Mutating a minibinder against holo-[acyl-carrier-protein] synthase

The target was holo-[acyl-carrier-protein] synthase from Anoxynatronum.

Target sequence: MIIAIGVDIVEISRIQRAMEKSPRFLERILRSSEIKRLMDKGLPVSSAAGYFAAKEAVSKVLGTGIGKIAWHEIEICHDDAGAPGVTLFGSARQIADRKGIDQILVSISHDRCSAIATALGQKMDTRG

Starting binder sequence: MPEATLYVYVDVEKNENSEEKLREVDEVVQEVVKEFGGKVREYRAESEDGMFVEYFISGDAEHVLEVAERLVERLIEVFRKYRSQ

In silico complex, binder last:
Amino acid sequence: MIIAIGVDIVEISRIQRAMEKSPRFLERILRSSEIKRLMDKGLPVSSAAGYFAAKEAVSKVLGTGIGKIAWHEIEICHDDAGAPGVTLFGSARQIADRKGIDQILVSISHDRCSAIATALGQKMDTRG
Amino acid sequence: MPEATLYVYVDVEKNENSEEKLREVDEVVQEVVKEFGGKVREYRAESEDGMFVEYFISGDAEHVLEVAERLVERLIEVFRKYRSQ
Repeated sequence: MIIAIGVDIVEISRIQRAMEKSPRFLERILRSSEIKRLMDKGLPVSSAAGYFAAKEAVSKVLGTGIGKIAWHEIEICHDDAGAPGVTLFGSARQIADRKGIDQILVSISHDRCSAIATALGQKMDTRG
Repeated sequence: MPEATLYVYVDVEKNENSEEKLREVDEVVQEVVKEFGGKVREYRAESEDGMFVEYFISGDAEHVLEVAERLVERLIEVFRKYRSQ
């Protein structure tokens, strides 16, 4: 059962400017595992914007936005096929539990101008 | 009868095109919501570097997913209009 859907669209130029203004911008937003994956791809700004949009979309599914949860409480991970997944820590996990959100699915795409992320918060049948 | 909420957050760079972009975003959202008959609320904010709009769309969970997919397709086209050649 779908409980909430978050869509975040961010212009890549916003992320590029933030990275230029602050050398530690990505470290403030991304976990070390996420940074390593970006570094393996040559640190493309479009991919960084994708992570940013994904974490914002997930925070909307939780109903909080960033502020009440920390950026690092959301991890965007990838399975063996490269499909993205979401792991929650700390307050973000507690909020998801309280809302009955058992799983968050995420989709990330981008072109030259924008990164788009969609997050789906689901309640699985958990009585078994 | 399960209901879900779709949150749409659009974050654009603050420049001479920002108001027009957000106007076009609003037109797209209103057209799509009209098609599906859902309720929509809007929140807009501005920061030093950006302009933001957030839409809260509620309705039947199955239809809300269709709305989200349609909005992504339509909104991508709005931003493509401002891509330099």

All structures and binding effects described here were computed rather than measured, and they may not hold in an experiment.

Variant 1. F79W, made in the starting binder, left computed binding about level. On the binder's second helix, F79 had rested against target I9 and E11. Tryptophan kept both contacts and added a hydrogen bond to E11, but the salt bridge from binder R80 to target D111 disappeared. Gain and loss may have cancelled. The starting sequence remained the working design.

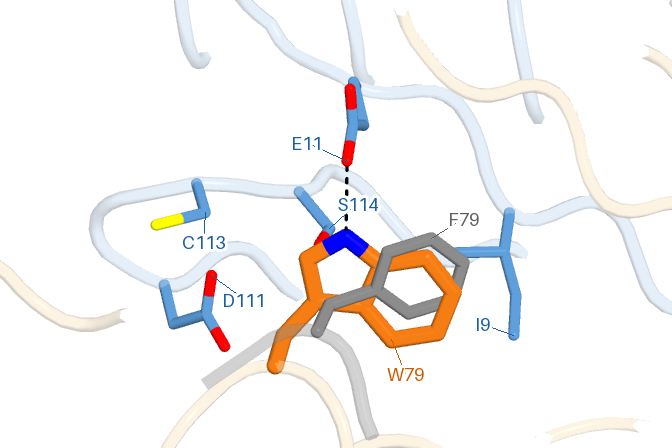
F79W near target I9, E11 and D111, with the old side chain in gray, the new one in orange and target residues in blue. Each close-up shows one of several predicted models, with close polar atoms joined by dashes; only those that persist from model to model count as bonds in the text.

Variant 2. With D11T/A61G, the modelled interface deteriorated sharply. D11, on the binder's first strand, had made backbone hydrogen bonds to target I9 and E11 and a salt bridge to R14, while binder A61 in the second helix only grazed target I2. The variant could not be placed reliably on the target. Losing the charge or loosening the helix with glycine could each have contributed.

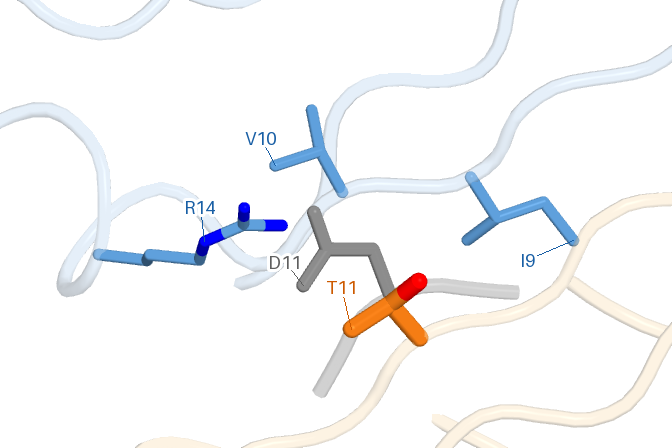
D11T beside target I9, V10 and R14.

Variant 3. V10M/A68I lowered computed binding. Both larger side chains firmed up marginal contacts: binder M10 on the first strand met target I9, and binder I68 on the second helix met target I5 and V7. However, binder L65 lost target I2 and I5, and binder P2 lost target M1. The added bulk may have displaced surfaces that already fitted, and the pair was dropped.

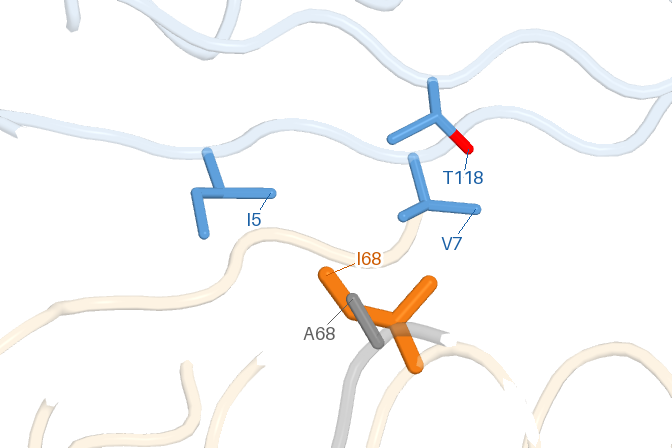
A68I with target I5, V7 and T118.

Variant 4. V10T/F79W was expected to reduce affinity greatly. Binder V10 and F79 had both lain near target I9, but no dependable model of the new complex emerged. Since F79W alone had been neutral, suspicion fell on V10T or the combination. Threonine may have put a hydroxyl group where a nonpolar side chain fitted better.

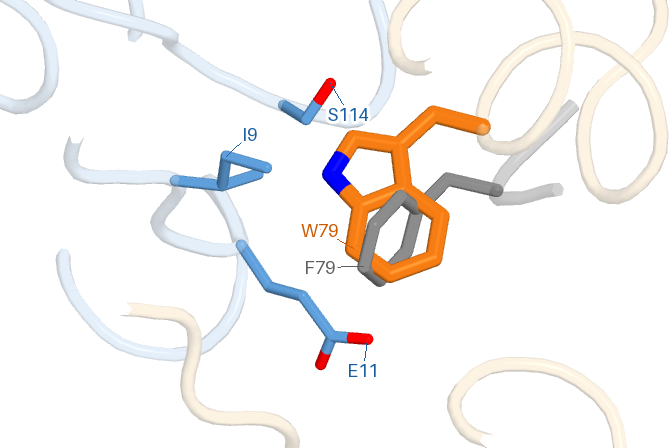
F79W beside target I9, E11 and S114.

Variant 5. The modelled interaction got weaker with Y7F/D11I. On the binder's first strand, F7 preserved the tyrosine's backbone bonds to target I5 and V7 and its contact with K60. Binder I11 touched target R14 but lacked the aspartate's salt bridge and backbone bonds, and neighbouring binder V12 lost target E11. This pointed to position 11 as the likelier cause.

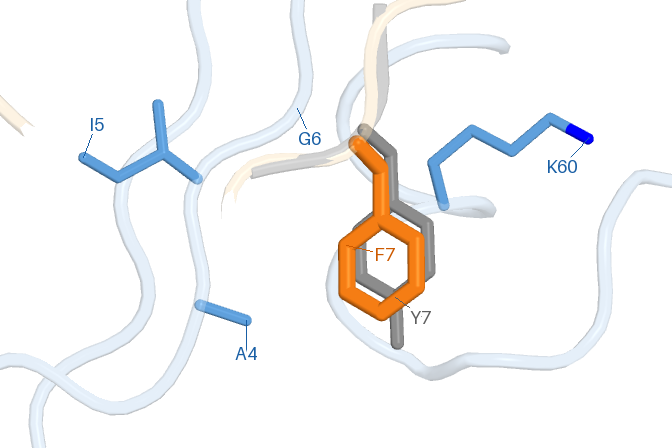
Y7F near target I5, G6 and K60.

Variant 6. E13K/E54Q sent computed binding steeply down. Binder E13, on the first strand, had hydrogen-bonded to target E11 and S13 and formed a salt bridge with R17. Binder E54, on the third strand, had paired with target K60. The variant's placement was too uncertain to read contacts from, but reversing one charge and removing another plausibly spoiled the match to these basic residues.

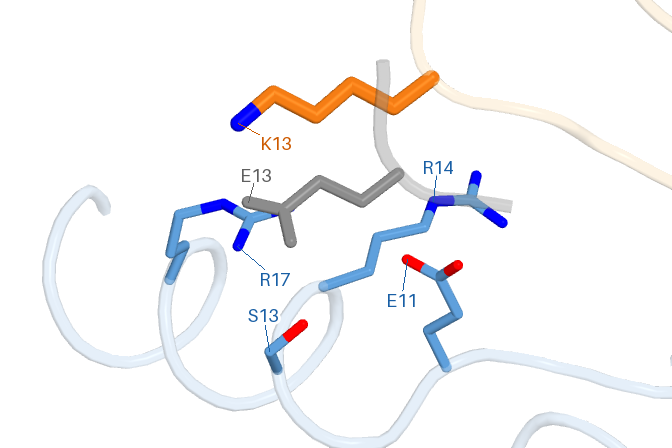
E13K among target E11, S13, R14 and R17.

Variant 7. Under D11Y/E54D the modelled interface deteriorated. The shorter acid at binder position 54 still formed a salt bridge with target K60, though it no longer packed against it. Binder Y11, like the earlier isoleucine, leaned on target R14 without the salt bridge or backbone pairing. Binder Y9 and V12 also lost target D8 and E11, respectively, suggesting that this stretch of strand had loosened.

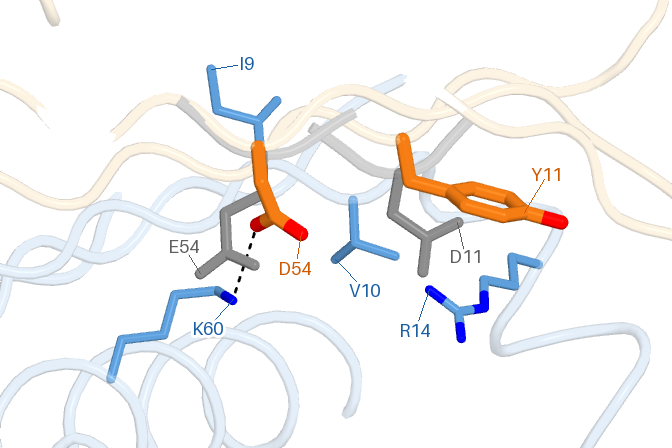
D11Y/E54D with target I9, V10, R14 and K60.

Variant 8. K21H weakened the modelled interaction. K21, on the binder's first helix, had formed a salt bridge with target E11, whereas histidine found no lasting partner. Binder D11 also lost its backbone bonds to target I9 and E11 and its contact with V10. The cost may therefore have come from disturbed strand pairing rather than simply from the missing charge.

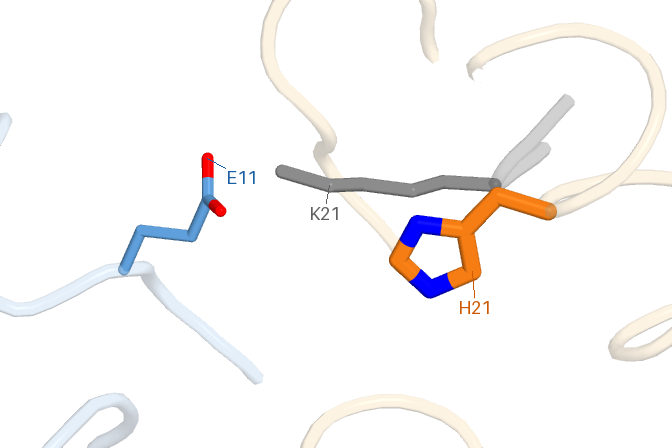
Binder mutation K21H and target E11.

Variant 9. P2V/E3K made little difference to computed binding. Near the binder's N terminus, valine took over the proline's contact with target M1, and position 3 only brushed target I3 with either charge. Binder R83 picked up a contact with target R112 to no evident benefit. The working design was still the starting sequence.

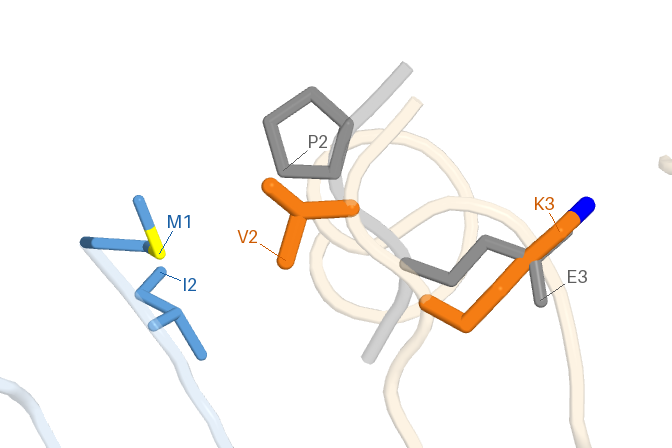
P2V/E3K beside target M1 and I2.

Variant 10. Y9K/A61E improved the modelled interface. On the binder's first strand, K9 kept the backbone bonds to target V7 and I9 and the contact with K60, and traded a contact with target D8 for a salt bridge to E56. Binder E61 settled against target I2, which alanine had scarcely reached. Elsewhere, binder E48 paired with target K21 and binder P2 lost target M1. Either mutation could have supplied the gain, and both entered the working design.

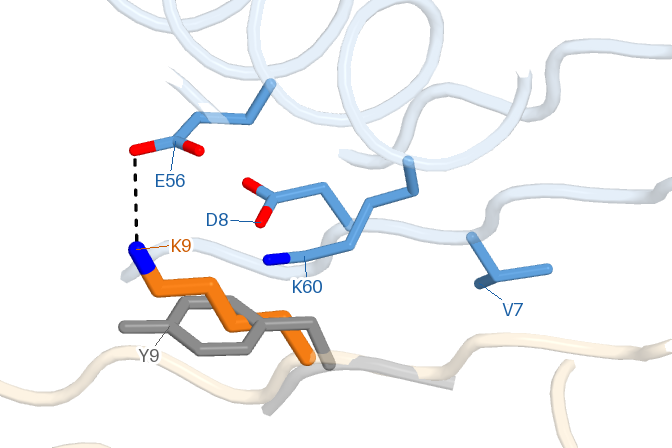
Y9K with target V7, D8, E56 and K60.

Variant 11. Computed binding went up with F79M. Methionine touched the same target residues as phenylalanine, I9 and E11, and the salt bridge from binder E48 to target K21 was lost, so the contacts did not explain the gain. A flexible chain may simply have fitted this spot better than either aromatic side chain. F79M was carried forward.

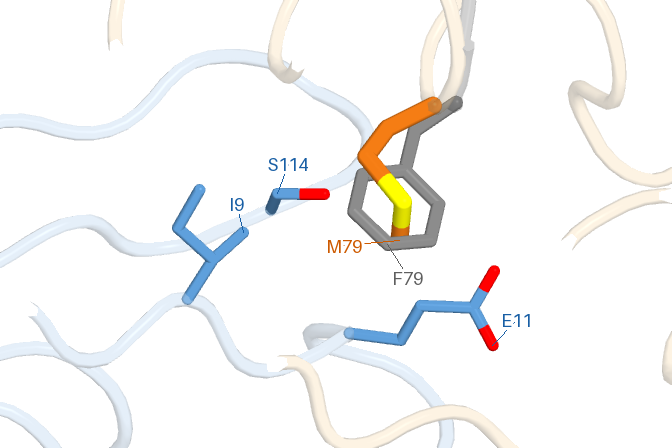
F79M near target I9, E11 and S114.

Variant 12. E3N/K9A left the modelled interaction about as strong as before. Binder N3 made only glancing contact with target I2 and I3. Binder A9 gave up the lysine's contacts with target E56 and K60 but retained the backbone bonds to V7 and I9. The E56 salt bridge thus appeared dispensable, a reason not to credit it for variant 10. Neither mutation was kept.

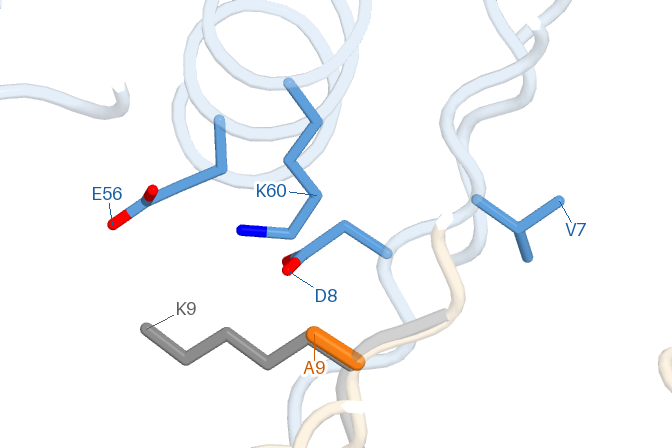
K9A with target V7, D8, E56 and K60.

Variant 13. A4I/R80L was expected to leave affinity essentially unchanged. On the binder's first strand, I4 sat more closely against target I2 and I3 than alanine had. On its second helix, L80 exchanged a salt bridge to target D111 for packing against D111 and C113. Binder E61 lost a hydrogen bond to the backbone of target I2. These trades seemed to balance, and the working design stood.

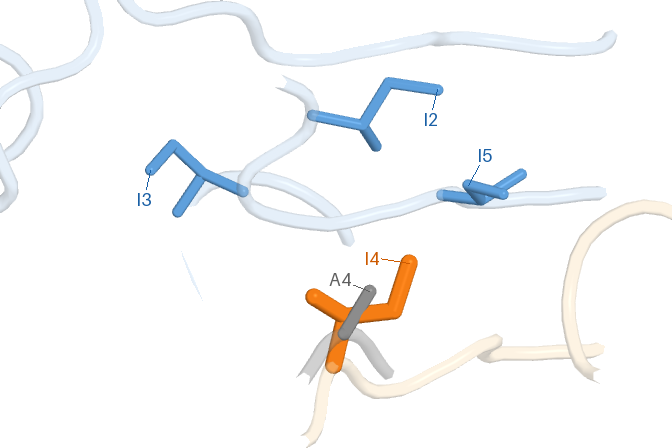
A4I beside target I2, I3 and I5.

Variant 14. With K21M/S58V, the modelled interaction got stronger. Binder M21 lost the salt bridge to target E11 and only skimmed that residue, while third-strand position 58 had no persistent target contact before or after. Along the binder's second helix, V64, I76 and R83 gained target I2, I9 and E11, respectively, as binder L65, M79 and R83 lost target I2, E11 and C113. The benefit may have come indirectly, through a resettling of that helix. Both mutations joined the working design, their separate effects unknown.

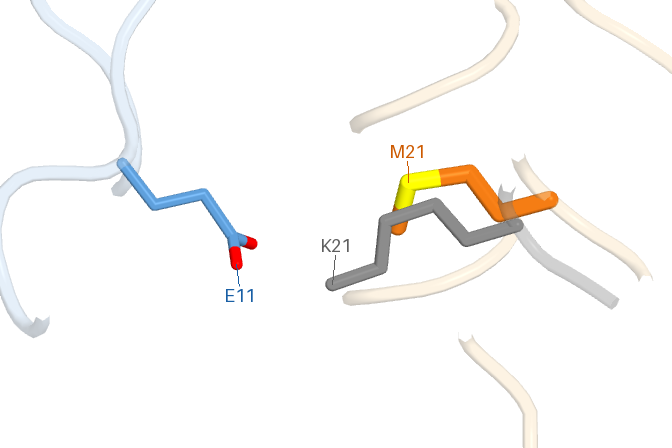
Binder mutation K21M and target E11.

Variant 15. K9E/D11F made the modelled interaction much weaker. Binder E9 kept its backbone bonds and paired with target K60 instead of E56, but sat close to the like-charged target D8. Binder F11 lay against target R14 without the aspartate's salt bridge or backbone bonds. Target E11 also lost its contact with binder V12 and its hydrogen bond to binder E13. Charge repulsion may have compounded the fraying of the strand, and the pair was discarded.

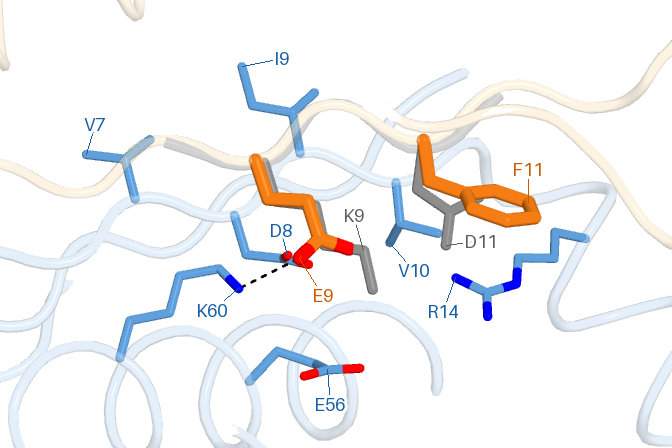
K9E/D11F among target D8, I9, R14, E56 and K60.

Variant 16. Computed binding held roughly steady with Y7F/R80K. Binder F7 again reproduced the tyrosine's contacts with target I5, V7 and K60, while binder K80 hardly reached target D111. Neither the tyrosine hydroxyl nor the arginine's salt bridge seemed important, which also supported blaming D11I in variant 5. The working design stayed as it was.

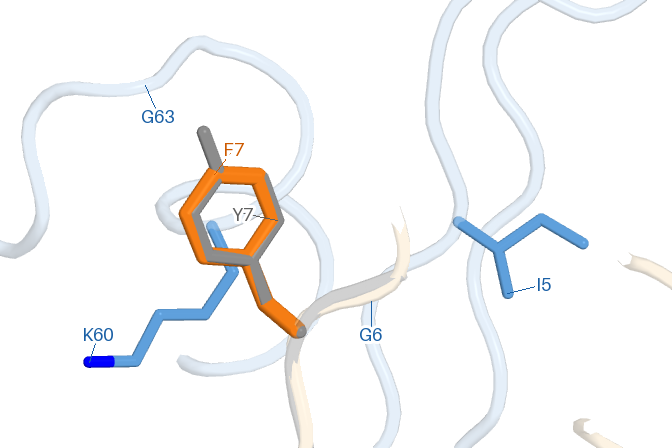
Y7F near target I5, G6, K60 and G63.

Variant 17. T5M/A68W was expected to reduce affinity. On the first strand, binder M5 added a backbone bond to target I3 alongside the one to I5. Binder W68 kept target I5 and reached T118. Among other shifts, however, binder V64, L65 and I76 lost target I2, I5 and I9, respectively. As in variant 3, a large residue at 68 coincided with L65 leaving target I5, suggesting a wedge under the helix. Neither mutation was retained.

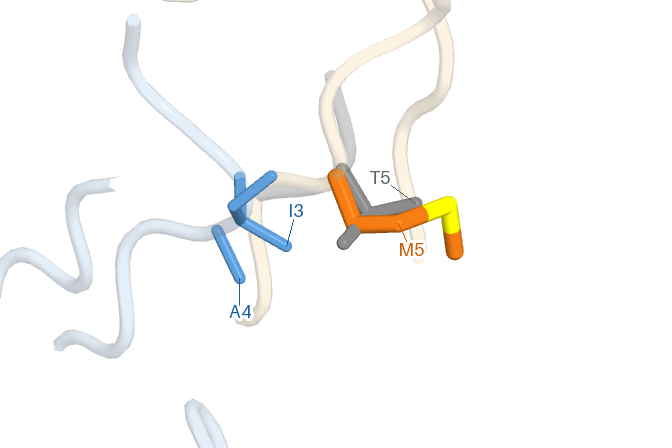
T5M beside target I3 and A4.

Variant 18. Y7G/G59M raised computed binding. Binder G7 kept the backbone bonds to target I5 and V7 but lost the ring's contact with target K60, against which binder E54 now packed. Third-strand position 59 made no regular target contact as either glycine or methionine. Removing the ring may have made room for E54, or methionine may have steadied the binder's fold. Both mutations were kept.

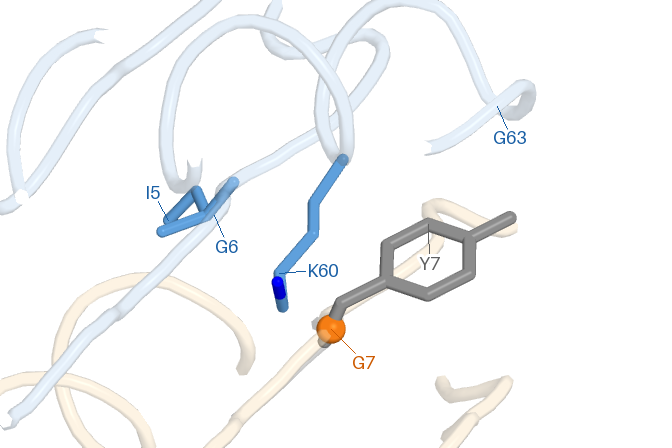
Y7G near target I5, G6, K60 and G63.

Variant 18 was the best design overall. It carried Y7G/Y9K/K21M/S58V/G59M/A61E/F79M, its interface was modelled with confidence, and its computed binding was far above that of the starting binder.

Final binder sequence: MPEATLGVKVDVEKNENSEEMLREVDEVVQEVVKEFGGKVREYRAESEDGMFVEYFIVMDEEHVLEVAERLVERLIEVMRKYRSQ

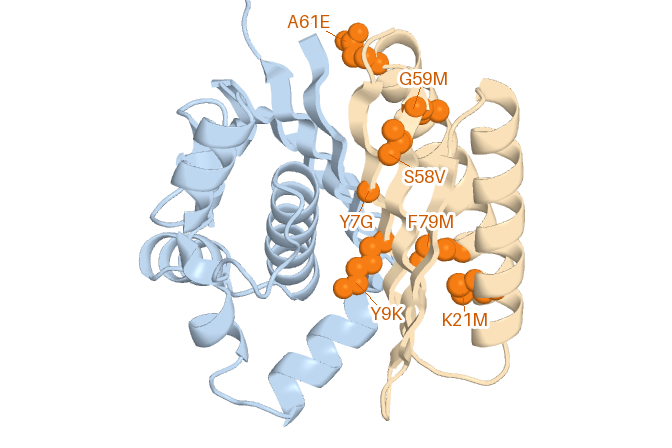
The final complex, with the target in pale blue, the binder in pale orange and side chains that differ from the start as orange spheres.

The predictions favored a binder whose first strand paired with the target's strand from I3 to E11, through the backbone of binder positions 5, 7, 9 and 11. Positions 7 and 9 tolerated small side chains with that pairing intact. Position 11 appeared to need aspartate, facing target R14: every replacement fared worse, although each came with a second mutation. Acidic binder residues E13, D49 and E54 complemented target R17, K21 and K60.

Beside the strand, the models favored an aliphatic face on the second helix, with binder V64, L65, A68, V72, L75, I76 and M79 covering target I2, I5, V7, I9 and I116. Methionine at 79 was the only gain isolated by a single mutation, while binder positions 2 to 4 and 80 tolerated the changes tried. The predictions argued against histidine at binder position 21 and, less certainly because the mutations came in pairs, against bulk at 68, replacing valine at 10, an acid at 9 near target D8, and removing the acids at 13 and 54 together.